# Fitting a minibinder to a bacterial HTH-type transcriptional regulator

How do you cover exposed hydrophobic side chains when charged and polar groups sit right beside them? That is the problem this 89-residue minibinder faces on a bacterial helix-turn-helix (HTH) transcriptional regulator, whose site mixes valine and leucine with arginine, lysine and serine.

Target: MNAATSRIIEQFGVILHLEGYSRVAGRVFGLLLLSEAPRALGELADELAVSKASVSVNARLLEQQGVVERVGQSGDRQDYYIISPDILTRTVEQRIARWQRLLDVISATKEIVASQSDVLLARLENLEAAHRFQLASMADALEQWRTRPRHTSAVKQAEYA

Starting binder: SLFANFDFDFDDDNDDERLGKAFLKNFLDILDDDEDFDFDDDDGLTPEEIRKAYLDAGIDLLDSFKDNNGISDDSTEKAKEQLKKILGL

Predicted starting complex, target first:
């Protein structure tokens, strides 16, 4: 792996770490993003210069988050990993679900404070309104993404070889 | 499950300890589901070296989990010690 590629992968490590992933998870993501073919656990570990244990647990956590997927290869028992083809949909859906749970907690909290404090109730109502607005925006963005025009350049590239 | 018999030493009435326990259960489920997970010699590593590699990975993930969930340092260190016991280290 060349120095420029290594630096880009380290940058993904830093960026995803700021988003709440481990540094290794971010590097796995970066390497998979730059891979044209599915990658086996051992290949990822070798190229990232980290243990198989570290890649294994981080790749499985990325899979649970919908960022990567495990795929099989014919005649090979090993698990291979790719970036999820549906990564934006999967990650936005998870954020929507998390914020819906937050709204449920806010609603329950409003019931507790409604008879106790007009100030706290108003604060919770403002927080609720802000999060409902953002949820609607995320749902709209996800629908626009689902109906976007698609490109076929990768298929055309294989035809010119 | 390889880890189904471990008795976690957590106080279920403590919110931080419950979160640490939930993290560990998920981590161990990942290990148990991984058919390539093997304490026997793998790539020339001793079983102890393999266990230490998983411990180091789990410690790194627990530190990230603490930062993202606001778990106390004390509860995070307790989860790390439980992980060490579970891995036989």
């Amino acid at each position: 792996m060349n120095a420029a590629t290594s630096r880009i992968i380290e940058q993904f490590g830093v960026i995803l770490h700021l988003e709440g992933y481990s540094r290794v998870a971010g590097r796995v993501f970066g390497l998979l993003l730059l891979s044209e073919a599915p990658r086996a656990l051992g290949e990822l570990a070798d190229e990232l210069a980290v243990s198989k244990a570290s890649v294994s647990v981080n790749a499985r956590l990325l899979e649970q988050q919908g960022v990567v997927e495990r795929v099989g290869q014919s005649g090979d028992r090993q698990d291979y990993y790719i970036i999820s083809p549906d990564i934006l949909t999967r990650t936005v859906e998870q954020r929507i679900a998390r914020w819906q749970r937050l709204l449920d907690v806010i609603s329950a909290t409003k019931e507790i404070v409604a008879s106790q404090s007009d100030v706290l109730l108003a604060r919770l109502e403002n927080l609720e309104a802000a999060h409902r607005f953002q949820l609607a925006s995320m749902a709209d963005a996800l629908e626009q993404w689902r109906t976007r025009p698609r490109h076929t350049s990768a298929v055309k590239q294989a035809e010119y070889a | 499950s390889l880890f189904a018999n471990f008795d976690f030493d957590f106080d279920d009435d403590n919110d931080d300890e419950r979160l640490g326990k939930a993290f560990l259960k998920n981590f161990l489920d990942i290990l148990d589901d991984d058919e390539d997970f093997d304490f026997d010699d793998d790539d020339g590593l001793t079983p102890e070296e393999i266990r230490k590699a998983y411990l180091d990975a789990g410690i790194d993930l627990l530190d990230s989990f603490k930062d993202n969930n606001g778990i106390s340092d004390d509860s995070t260190e307790k989860a790390k010690e439980q992980l060490k016991k579970i891995l036989g280290l």

All structures and outcomes here are computed, with nothing measured in a lab. Substitutions are always in the binder, and each variant is made from and compared with the working design, meaning the best so far.

## 1. S64D

Binder Ser64, in helix 2, grazes target His17 and Ser22. The prediction for S64D is a step back from the starting design. No reliable pose emerges, so contacts cannot explain the loss.

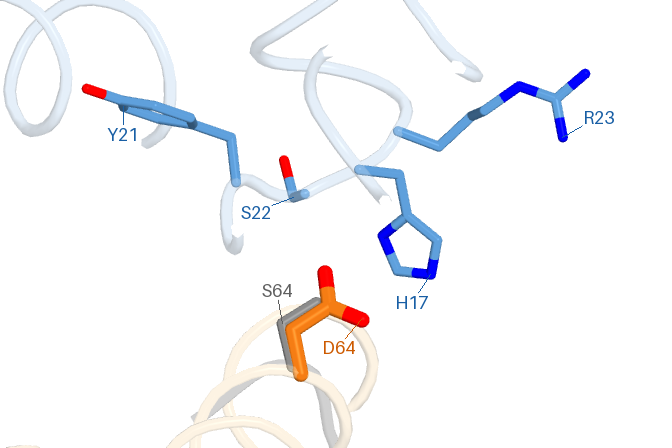
S64D overlaid on the earlier pose, with the old side chain gray, the new one orange, and target His17, Tyr21, Ser22 and Arg23 blue. Throughout, dashed lines are the polar contacts of just the one model drawn; only those that persist from model to model count as bonds in the text.

## 2. F27K/L31G/D42S/A53Y

Binder Phe27 rests against target Val57, which binder Leu31 brushes. Binder Asp42 skims target Lys52, and binder Ala53 skims target Ser51 and Ala53. This variant's predicted grip is far looser, with no dependable pose. Losing two hydrophobic side chains from helix 1 is a plausible cause, though no substitution is isolated.

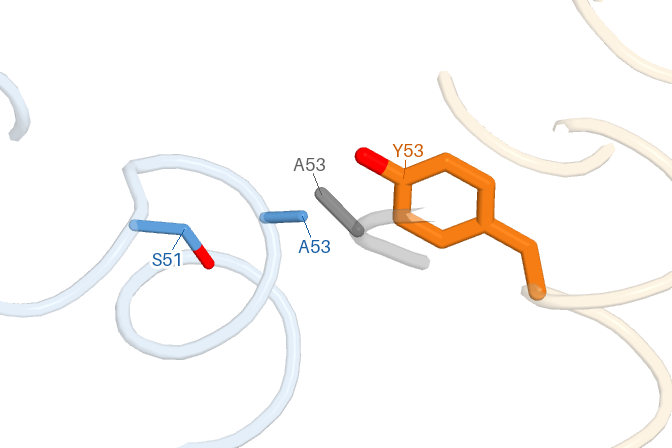
A53Y overlaid on the earlier pose, beside target Ser51 and Ala53.

## 3. E35G

Binder Glu35 sits in a loop, without lasting target contact. It would seem that E35G leaves predicted affinity much lower. The binder cannot be placed with confidence; perhaps glycine makes the loop too flexible.

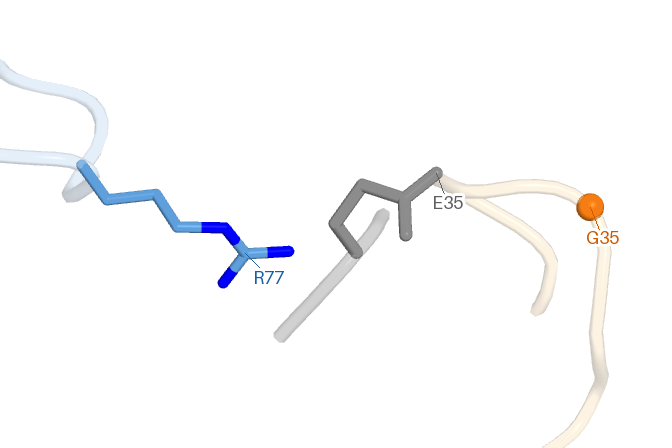
E35G overlaid on the earlier pose, with target Arg77.

## 4. D34Y

Consider D34Y, in helix 1, where binder Asp34 lightly touches target Ser56 and Arg60. Computed affinity is lowered. The tyrosine lies against target Arg60, and binder Leu61 picks up target Ser22. That packing may not repay the loss of a negative charge near arginine.

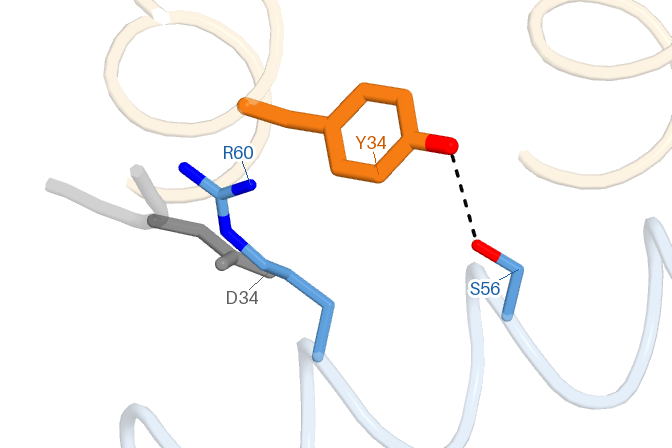
D34Y near target Ser56 and Arg60, with the old binder overlaid on the new pose.

## 5. S64Y

Binder Ser64, at the fringe of target His17 and Ser22, now becomes aromatic. Predicted engagement wanes, and the pose is uncertain. The ring may be hard to accommodate here.

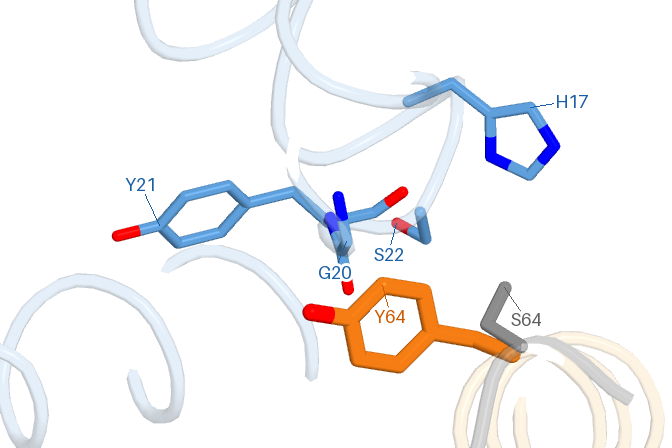
S64Y overlaid on the earlier pose, near target His17, Gly20, Tyr21 and Ser22.

## 6. N68Y

Binder Asn68, in helix 2, sits against target Gly20 and hydrogen-bonds to its backbone. In the modelled complex, N68Y enhances affinity, and it joins the working design. The tyrosine contacts target Glu19, Gly20 and Arg98, so broader packing probably outweighs the lost hydrogen bond. The gain comes despite binder Glu35 approaching the similarly charged target Asp79.

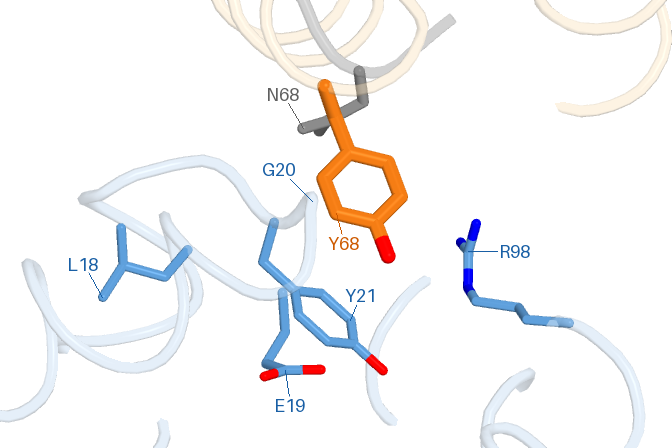
N68Y with target Glu19, Gly20 and Arg98.

## 7. I30Y/D33Y/D43Y/L61V

Binder Ile30 lies against target Arg60 and Leu61, and binder Asp33 grazes target Arg60 and Arg70. Binder Asp43 forms a salt bridge with target Lys52, while binder Leu61 covers target Val57 and Leu61. The prediction is a large regression.

The binder docks differently. Its Tyr30 meets target Leu61 and Gln65, with a backbone hydrogen bond to target Gln64, and its Tyr33 finds no steady partner. Binder Tyr43 moves to target Leu41, and binder Val61 to target Tyr21 and Ser22. Altered side-chain shapes and the lost salt bridge may together undermine the original fit.

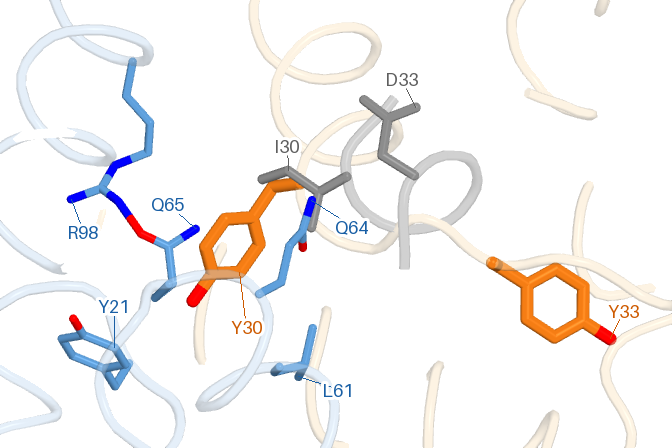
I30Y and D33Y with target Leu61, Gln64 and Gln65, the old binder overlaid on the new pose.

## 8. N26A/I30L/D42W/A57Y

Binder Asn26 hydrogen-bonds to target Gln64, and binder Ile30 contacts target Arg60 and Leu61. Binder Asp42 has no regular partner, while binder Ala57 nestles against target Ser54. The modelled grip is far looser, and no convincing pose appears. Tyrosine could crowd the space alanine occupied, but the other substitutions may contribute.

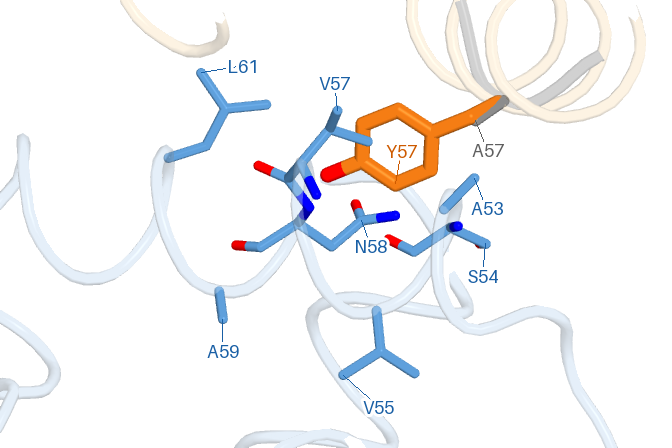
A57Y overlaid on the earlier pose, near target Ser54, Val57 and Asn58.

## 9. A53E

Binder Ala53, in helix 2, only just reaches the target's own Ala53. A53E appears to leave predicted affinity higher, and it is carried forward. The glutamate rests against target Ser51, and binder Ile30 gains target Val57, while binder Tyr68 loses target Arg98. With no new salt bridge, longer reach or a subtle reseating is the likelier explanation.

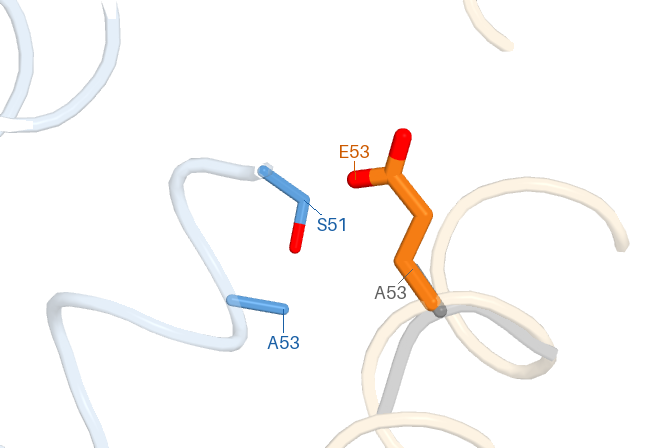
A53E with target Ser51 and Ala53.

## 10. Y54P

Take Y54P, in helix 2, where binder Tyr54 covers target Ala53 and Val57. Expected affinity is sharply lowered, with no trustworthy pose. Proline removes both the ring and a backbone hydrogen-bond donor, so packing and helix geometry could both suffer.

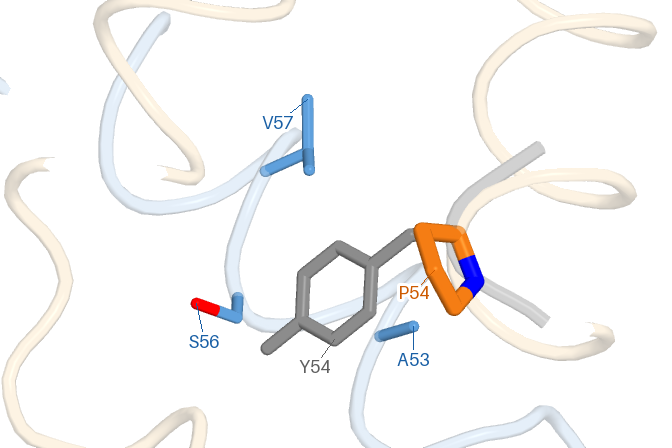
Y54P with target Ala53, Ser56 and Val57.

## 11. I30V

Binder Ile30 now spans target Val57, Arg60, Leu61 and Gln64. With I30V, computed engagement weakens. Valine keeps target Arg60 and Leu61 but loses the others, suggesting that isoleucine's extra carbon provides useful reach.

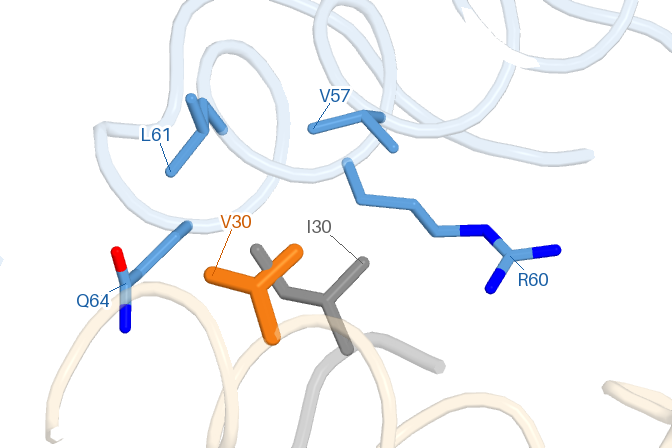
I30V with target Val57, Arg60, Leu61 and Gln64.

## 12. D34I/L61M/S64D/D67E

Binder Asp34 now hydrogen-bonds to target Ser56 and pairs with target Arg60, but lies near the negative target Asp79. Binder Leu61 covers target Val57 and Leu61. Binder Ser64 skims target His17 and Gly20 through Ser22, and binder Asp67 lacks a steady contact. For the complex, this set is predicted to enhance affinity, and all four substitutions enter the working design.

Binder Ile34 lies against target Ser56 and Arg60, and binder Met61 against target Val57 and Asn58. Binder Asp64 and Glu67 both touch target His17 and form salt bridges with target Arg23. That aspartate also contacts target Ser22 and hydrogen-bonds to the arginine's backbone.

In the loop, binder Asp38 gains target Leu41 and Ser56, and binder Phe39 gains target Lys52. Binder Asp33 loses salt bridges to target Arg60 and Arg70, and binder Glu53 leaves target Ser51.

New charge pairing and reduced repulsion plausibly help, but no single substitution can take credit. S64D alone is unfavorable in the starting design, so any benefit from it probably depends on its surroundings.

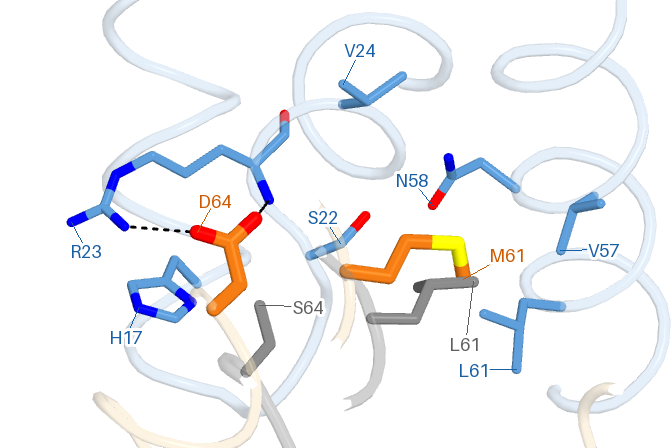
S64D and L61M with target His17, Ser22, Arg23, Val57 and Asn58.

## 13. F27Y/A57P/D64N/Y68W

Binder Phe27 contacts target Val57, and binder Ala57 target Ser54. Binder Asp64 engages target His17, Ser22 and Arg23, while binder Tyr68 lies across target Leu18 through Gly20. The computed result is a major setback, without a reliable pose. A proline within helix 2 and the neutralized aspartate are reasonable suspects, although the effects cannot be separated.

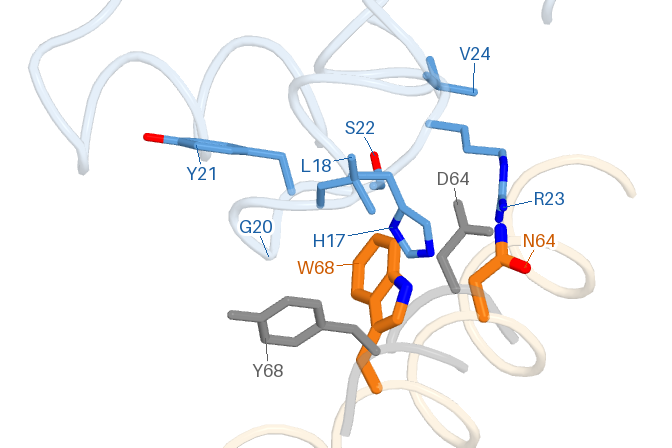
D64N and Y68W overlaid on the earlier pose, near target His17, Leu18, Gly20 and Arg23.

## 14. N26Q

Binder Asn26, in helix 1, hydrogen-bonds to target Gln64. The N26Q variant's predicted grip is about as tight as before, so asparagine stays. Glutamine leans on target Leu61 instead, and binder Ile34 loses target Ser56. These exchanges may roughly cancel.

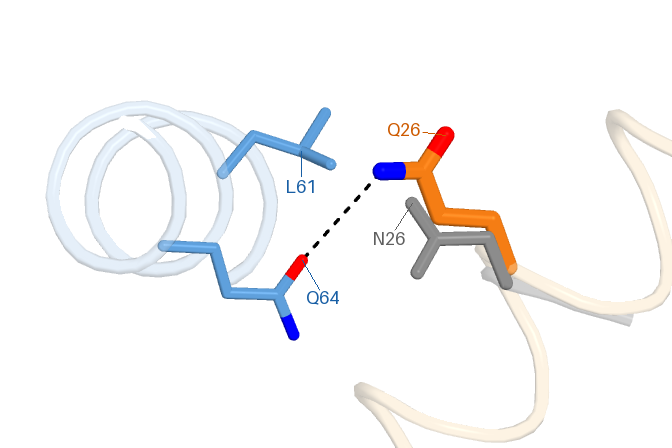
N26Q with target Leu61 and Gln64.

## 15. I30K

Binder Ile30 sits among target Val57, Arg60, Leu61 and Gln64. It would seem that I30K leaves modelled affinity far lower, with no settled pose. Lysine probably fits poorly because it brings positive charge to a hydrophobic patch beside an arginine.

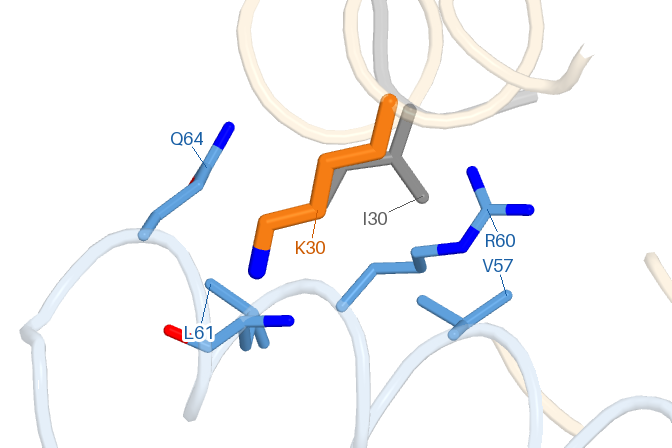
I30K overlaid on the earlier pose, with target Val57, Arg60, Leu61 and Gln64.

## 16. R18L

Consider R18L, in helix 1, where binder Arg18 makes no persistent target contact. Predicted affinity is essentially neither raised nor lowered, and arginine stays. Leucine finds no partner either, consistent with a position outside the interface.

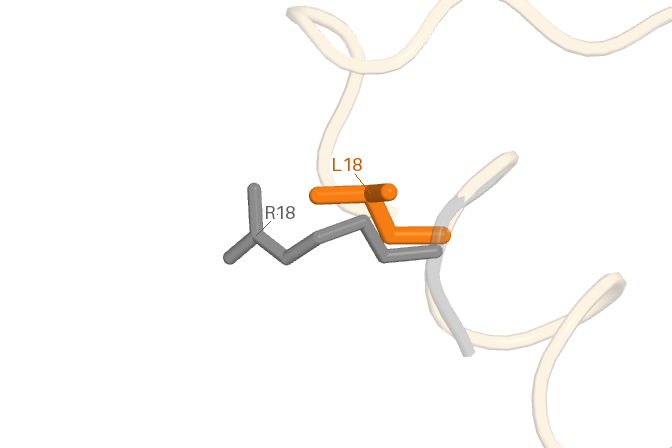
R18L, with no target residue near enough to draw.

## What this target wants from a binder

The best design overall is variant 12, carrying D34I/A53E/L61M/S64D/D67E/N68Y. It is predicted to bind far better than the start, with a confidently modelled interface.

Final binder: SLFANFDFDFDDDNDDERLGKAFLKNFLDILDDIEDFDFDDDDGLTPEEIRKEYLDAGIDMLDDFKEYNGISDDSTEKAKEQLKKILGL

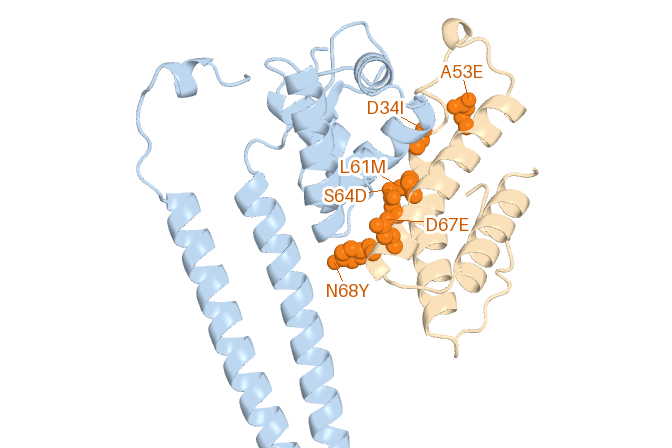
The final complex, with the target pale blue, the binder pale orange, and side chains that differ from the start as orange spheres.

The predictions favor a hydrophobic center around target Val57, supplied by binder Phe27, Ile30, Tyr54 and Met61. The clearest evidence is at binder position 30, where isoleucine beats both the shorter valine and the charged lysine. Nearby, binder Ile34 covers target Ser56 and Arg60, and the small binder Ala57 fits against target Ser54, though neither residue's contribution is isolated.

Around that center, they favor tyrosine at binder position 68, across target Leu18 through Gly20, and glutamate at binder position 53, although its contact does not persist. The best model also matches basic target residues with acids: binder Asp64 and Glu67 with target Arg23, and binder Asp43 with target Lys52. Binder Asp38 and Phe39 add loop contacts, and binder position 26 accepts either amide side chain.

The predictions argue against glycine at binder position 35, proline at 54, tyrosine at 34 or 64, and aspartate at 64 on its own in the starting sequence. Combinations that replace binder Phe27 or Ala57 also fare badly, so treat those positions cautiously.